# Substitutions in a minibinder against an anti-sigma regulatory factor

The target is an anti-sigma regulatory factor (Ser/Thr protein kinase) from Thermomonosporaceae.

Target sequence: MRAIPEVKETVRRPQIGESRVHRFPLPPHPIAAEQARLLTKIALADWDLRDALDNALIIVAELATNAMKAGDVFRLSLTRQGDTVLIEVWDGSEALPDRRRRSVDQVDGRGLLLVEGCSTDWGWRLEDQGGKTVWAIAGEPVTEGTSPLRM

Starting binder sequence: DDDDNDLSVKSIIKDIIDFAKKLAELGLVDDYFKYQPEDSEIEKSKFGGLTLEKYFKADKDDNTLTFKIYDEDGELILEVEVNGKSQLILKLN

Predicted structure:
Amino acid sequence: MRAIPEVKETVRRPQIGESRVHRFPLPPHPIAAEQARLLTKIALADWDLRDALDNALIIVAELATNAMKAGDVFRLSLTRQGDTVLIEVWDGSEALPDRRRRSVDQVDGRGLLLVEGCSTDWGWRLEDQGGKTVWAIAGEPVTEGTSPLRM
Amino acid sequence: DDDDNDLSVKSIIKDIIDFAKKLAELGLVDDYFKYQPEDSEIEKSKFGGLTLEKYFKADKDDNTLTFKIYDEDGELILEVEVNGKSQLILKLN
């Protein structure tokens, strides 16, 4: 398993203008997955990113569900990147996604398989001030050689 | 086929109300103060030409989470409030 891909720093900085990074503290409770879906839906409506919606909702629910296992507040960040959205979820645990057990334990490994299948790219990083961020990009490139998802 | 129901104004407003209702039913407003004990800044979002403001307010007698929805002209059209006594308050304009 490769480590986190080279992180492109531009997507983490505050954006100037109409596109904004939204950060939301969320409680470590199952309701937070519903809250994360609502917040994502609002952001995608604001940014008119309909094509990314279904995948973004799956991604954000899985990332929130994993983050709440840390047992403390976690944070969702949503950043528009042209036709895609960057979804970032931070929690205070430094337990990294276990690459050696990614698909062995279906309880833990299934969420990352869904994230990988629904995202254009994903990864994670440890934060200098503690905790980790798991990130994913939702959205389709403009043109493919085969049919895109039905929408 | 475009599916406007998932990102429609009506769908999002329903989801906001349903979320506030569930917070009230589960008594979760006070849990926000366990994890964020100070008043939050007003969070502003846009959808379908409307503006959503969301904020927490701590009070000695009650903690509240408020959503305010404004139309394109800046007029308040809906306020949804849930408090630490598990009360949901809807104010239509």

All structures and outcomes here come from computational prediction, not laboratory measurement.

## Lys22 to Tyr and Glu43 to Arg

Binder Lys22, in helix 1, touches target Ile31 and forms a salt bridge with Glu34; binder Glu43, in strand 1, rests against target Phe24. How does replacing both fare?

Prediction: The variant ranks worse than the starting design, which remains the incumbent. Tyr22 keeps only the Ile31 contact, while Arg43 adds a hydrogen bond to target Arg23's backbone. The lost salt bridge is a plausible cause, though either substitution could be responsible.

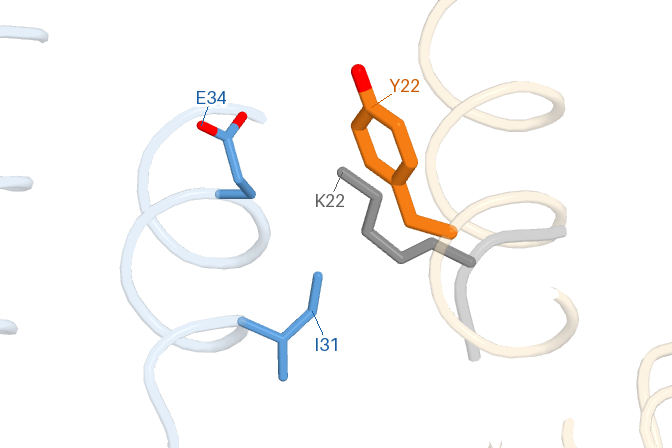
Lys22 to Tyr beside target Ile31 and Glu34, with the old side chain gray, the new orange and target residues blue. The close-ups each come from a single predicted structure, whose polar contacts are dashed; the description keeps to bonds found in a majority of the models.

## Ile12 to Asp and Phe19 to Gln

In binder helix 1, Ile12 meets target Ile42, and Phe19 covers target Ile31, Gln35 and Leu38. What if both become polar?

Predicted affinity decreases sharply in a shifted pose. Asp12 pairs with target Lys41 and Gln19 hydrogen-bonds to target Glu34's backbone, but the binder's N-terminal loop loses contacts. The polar bonds probably cannot replace hydrophobic burial.

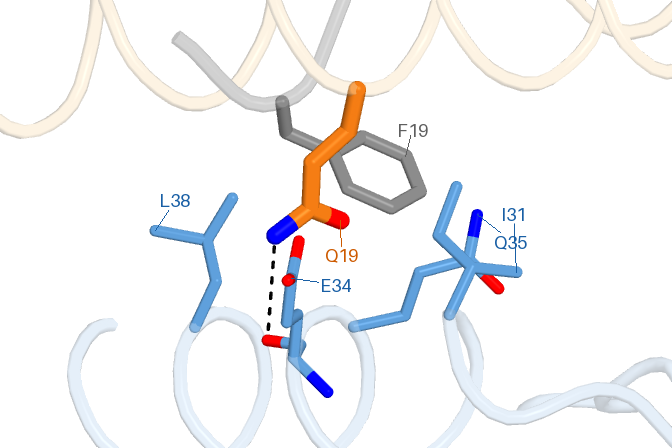
Phe19 to Gln with target Ile31, Glu34, Gln35 and Leu38.

## Asp3 to Glu and Asn5 to Asp

In the binder's N-terminal loop, Asp3 grazes target Arg50 and Asn5 has no stable partner. Does added negative charge matter?

Prediction: The ranking hardly moves. The pose shifts and Asp5 forms a salt bridge with Arg50, perhaps too exposed to add much.

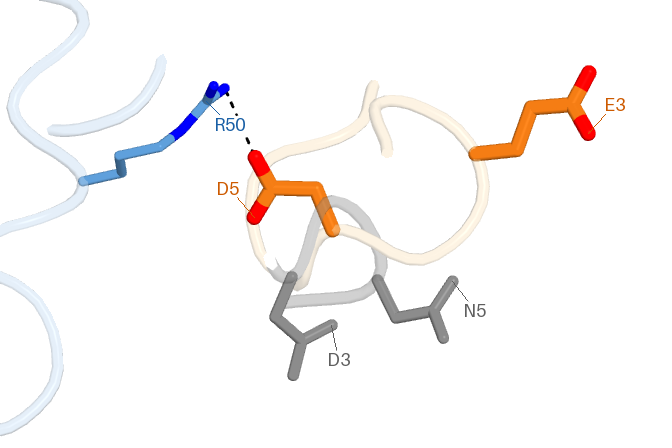
Asn5 to Asp and Asp3 to Glu near target Arg50.

## Asp6 to Trp

Binder Asp6 hydrogen-bonds through its backbone to target Lys41, touches Leu53 and lies near the like-charged Asp54. How does a large aromatic do here?

Prediction: It comes out behind. Trp6 contacts target Arg50 and Leu53, but binder positions 6, 7 and 11 lose their contacts with Lys41. Its bulk may unsettle the loop.

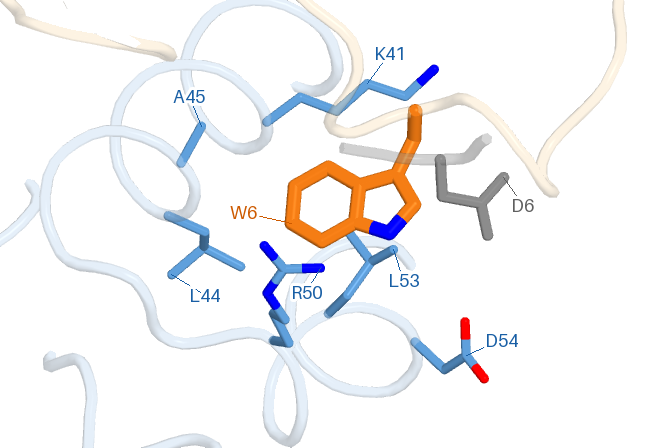
Asp6 to Trp near target Lys41, Arg50, Leu53 and Asp54.

## Asn5 to Asp and Lys54 to Gly

Binder Asn5 makes no lasting contact, and Lys54, in strand 2, only brushes target Gln35. What follows from changing both?

Prediction: Modelled binding is essentially unchanged. Neither new residue engages the target, so Asp5's earlier salt bridge does not recur.

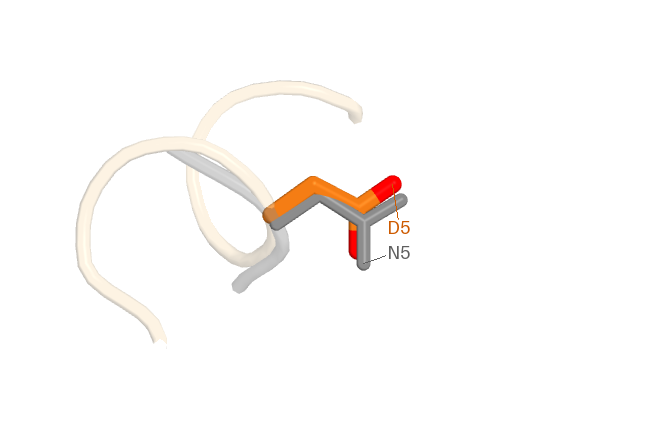
Asn5 to Asp, with no target residue near enough to draw.

## Asp6 to Pro and Gln36 to Met

Binder Asp6 contacts target Lys41 and Leu53 near Asp54, while Gln36, in another binder loop, skims target Pro25. How do two nonpolar replacements compare?

Prediction: The variant ranks better and becomes the incumbent. Met36 lies against target Pro25, Leu26, Pro27 and Val73, and Pro6 keeps Leu53. Added hydrophobic packing, relief of charge repulsion, or both may explain the gain.

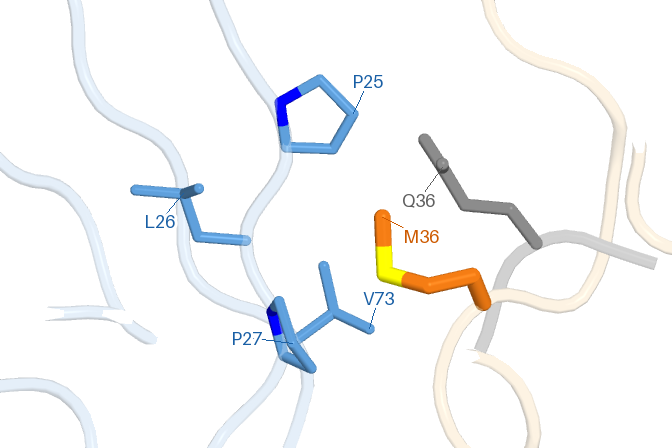
Gln36 to Met with target Pro25, Leu26, Pro27 and Val73.

## Tyr35 to Phe and Phe56 to His

Binder Tyr35, in helix 2, sits on target Pro27 and Pro28; Phe56, in strand 2, touches target Pro25. What do different rings do?

Prediction: The variant ranks about level, and the incumbent stays. Phe35 trades Pro27 for target Val73, while His56 disengages, suggesting that position 56 contributes little.

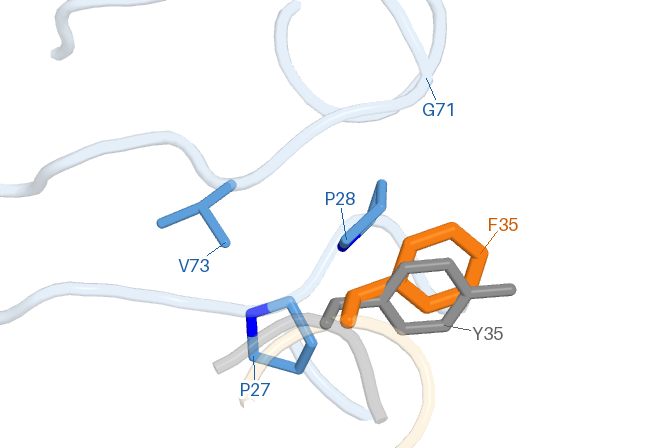
Tyr35 to Phe beside target Pro27, Pro28, Gly71 and Val73.

## Asp1 to Val and Leu23 to Phe

Binder Asp1 has no regular partner, and Leu23, in helix 1, meets target Ile31. Does more hydrophobic surface change things?

Prediction: Computed affinity stays much the same. Val1 remains free and Phe23 still touches only Ile31, so the larger side chain apparently finds little more to cover.

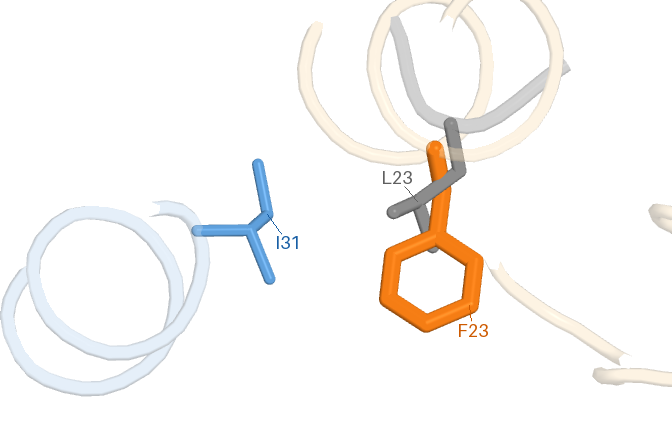
Leu23 to Phe next to target Ile31.

## Phe47 to Val

Phe47, in binder strand 1, makes only glancing contact with target Ala45. What happens with a smaller residue?

Prediction: Modelled binding is improved, and Val47 joins the incumbent. It settles against Ala45, probably because a compact, strand-favoring side chain fits here better than a ring.

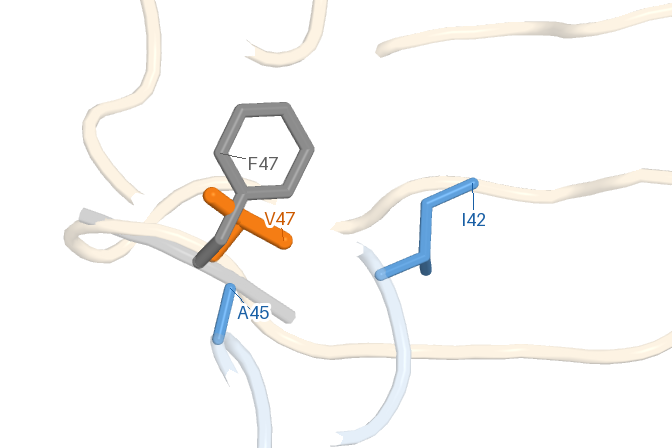
Phe47 to Val with target Ile42 and Ala45.

## Ser45 to Arg

Binder Ser45, also in strand 1, lies against target Asp46. How does a positive side chain fare?

Prediction: It ranks worse. Arg45 touches target Ile42 and Asp46 without forming a salt bridge, and binder Phe56 loses target Pro25. Accommodating a long, unpaired charged group may be costly.

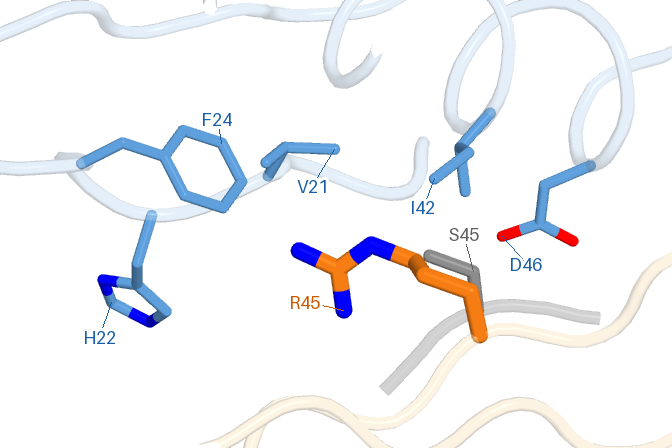
Ser45 to Arg near target Phe24, Ile42 and Asp46.

## Asp31 to Tyr and Leu50 to Tyr

Neither binder Asp31, in helix 2, nor Leu50, in strand 2, consistently reaches the target. What do tyrosines do there?

Prediction: Computed affinity increases, and both are carried forward. Tyr31 rests on target Pro27 and His29 and hydrogen-bonds to Pro28's backbone, while Tyr50 stays unengaged. Tyr31 is the likelier contributor, although this variant does not isolate it.

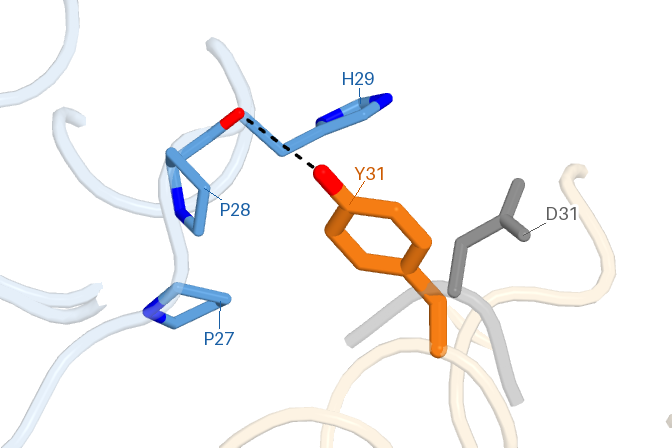
Asp31 to Tyr with target Pro27, Pro28 and His29.

## Leu52 to Tyr

Leu52, in binder strand 2, leans on target Ile42. What is the effect of an aromatic replacement?

Prediction: The variant falls far behind the incumbent. The pose shifts and Tyr52 holds no stable target contact, suggesting that its ring cannot fit where leucine did.

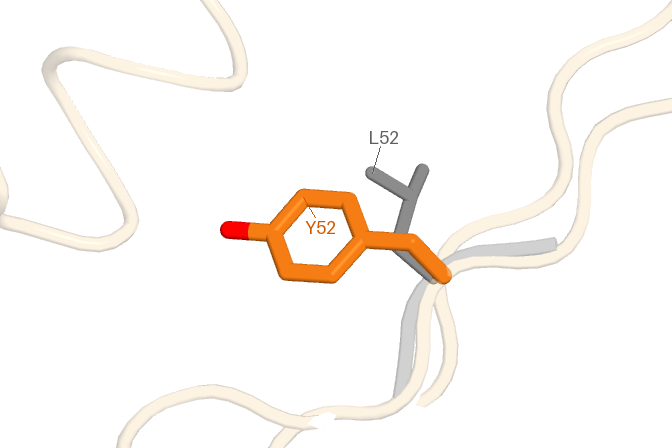
Leu52 to Tyr, with the old binder overlaid on the new pose and no target residue close enough to draw.

## Leu28 to Met

Binder Leu28, in helix 2, contacts target His29 and Ile31. Does a more flexible chain matter?

Prediction: The ranking is about the same. Met28 keeps only His29, but binder Leu23 picks up target Ile31, possibly compensating.

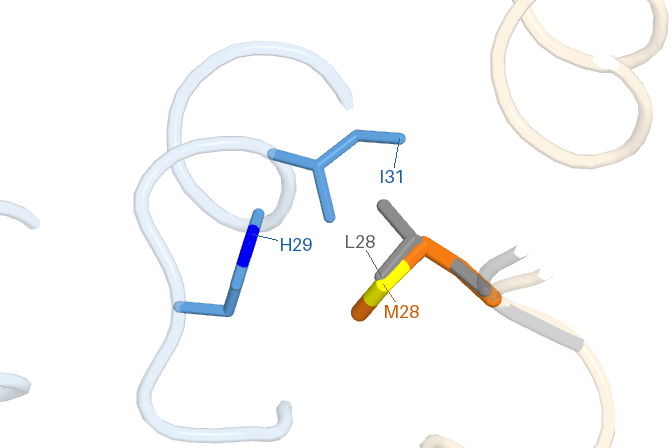
Leu28 to Met beside target His29 and Ile31.

## Leu7 to Val and Asp15 to Glu

Binder loop residue Leu7 nestles among target Lys41, Leu44, Ala45, Arg50 and Leu53; Asp15, in binder helix 1, pairs with Lys41. What if one shortens and the other lengthens?

Prediction: Modelled binding is reduced. Glu15 forms salt bridges with target Arg37 and Lys41, but Val7 reaches only Ala45 and Leu53. The lost packing probably outweighs the added charge pair.

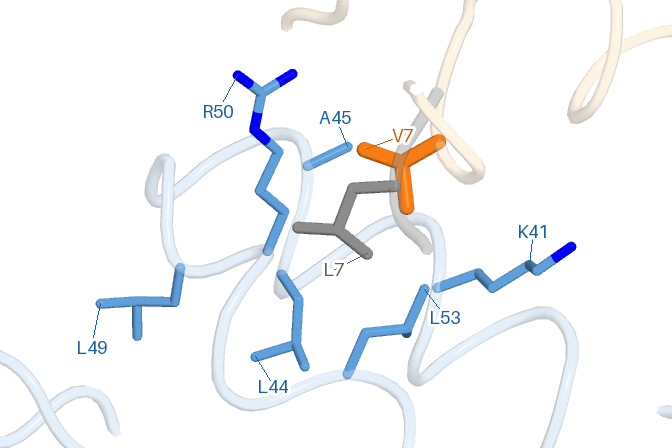
Leu7 to Val among target Lys41, Leu44, Ala45, Arg50 and Leu53.

## Leu7 to Ile and Glu43 to Lys

Binder Leu7 occupies that same pocket, and Glu43 touches target Phe24. How do an isomer and a charge reversal fare together?

Prediction: They rank worse. Both new residues keep the same partners, and although binder Met36 loses target Leu26, the contacts offer no clear explanation.

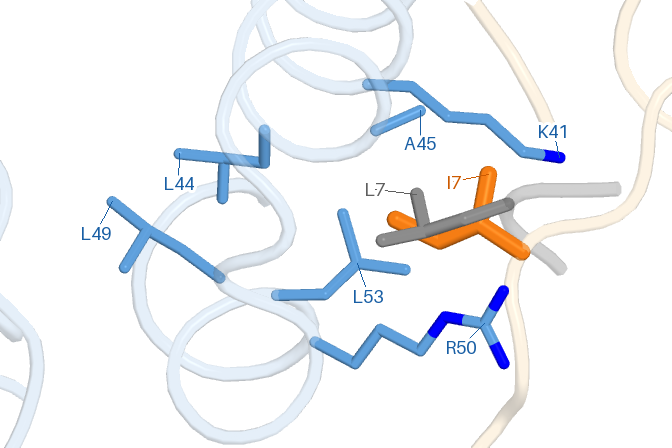
Leu7 to Ile among target Lys41, Leu44, Ala45, Arg50 and Leu53.

## Asp15 to Arg and Tyr31 to His

Binder Asp15 pairs with target Lys41, and Tyr31 engages the target loop from Pro27 to His29. What follows from replacing both?

Prediction: Computed affinity decreases. Arg15 brings positive charge close to target Arg37 and Lys41, while His31 merely grazes the loop. Repulsion and lost packing may both contribute.

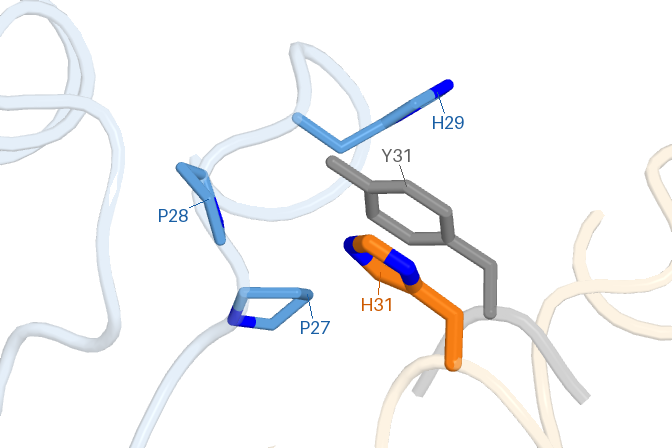
Tyr31 to His with target Pro27, Pro28 and His29.

## Pro6 to Ile

Binder Pro6 touches target Leu53. Does giving up its ring make a difference?

Prediction: Modelled binding is effectively unchanged, and Pro6 stays. Ile6 makes the same contact, so proline's rigidity seems unnecessary.

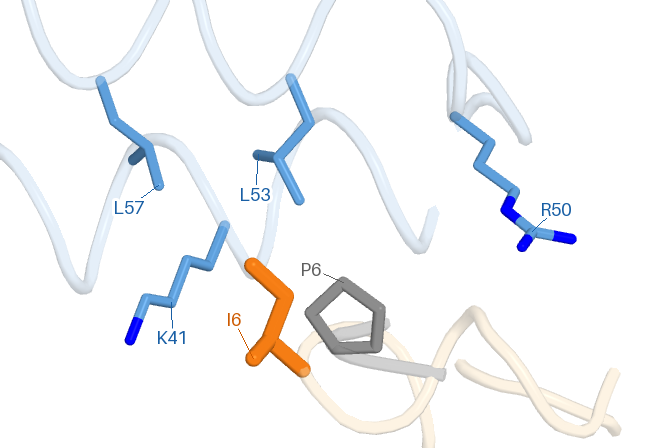
Pro6 to Ile near target Lys41, Arg50, Leu53 and Leu57.

## The final design and what the target favors

The best design ranks far better than the start and carries Asp6 to Pro, Asp31 to Tyr, Gln36 to Met, Phe47 to Val and Leu50 to Tyr.

Final sequence: DDDDNPLSVKSIIKDIIDFAKKLAELGLVDYYFKYMPEDSEIEKSKVGGYTLEKYFKADKDDNTLTFKIYDEDGELILEVEVNGKSQLILKLN

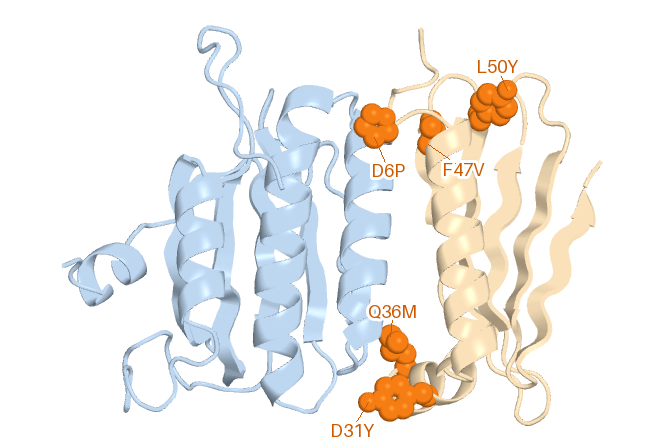
The final complex, with the target pale blue, the binder pale orange and side chains that differ from the start as orange spheres.

The predictions favor closely fitted hydrophobic side chains on the target's helices: binder Leu7 in the pocket around target Leu44 and Leu53, Ile12 and Leu52 on target Ile42, Phe19 over target Ile31 and Leu38, and Val47 on target Ala45. Along the target's proline-rich stretch, they favor tyrosine at binder position 31 and methionine at 36. An acid at binder position 15 and lysine at 22 complement target Lys41 and Glu34, respectively. Many of these preferences rest on paired substitutions and remain tentative.

The predictions disfavor bulky residues at binder positions 6, 45, 47 and especially 52. Variants with polar residues at 12 and 19, or positive charge at 15 or 43, also rank worse. Overall, they favor preserving snug packing over adding salt bridges.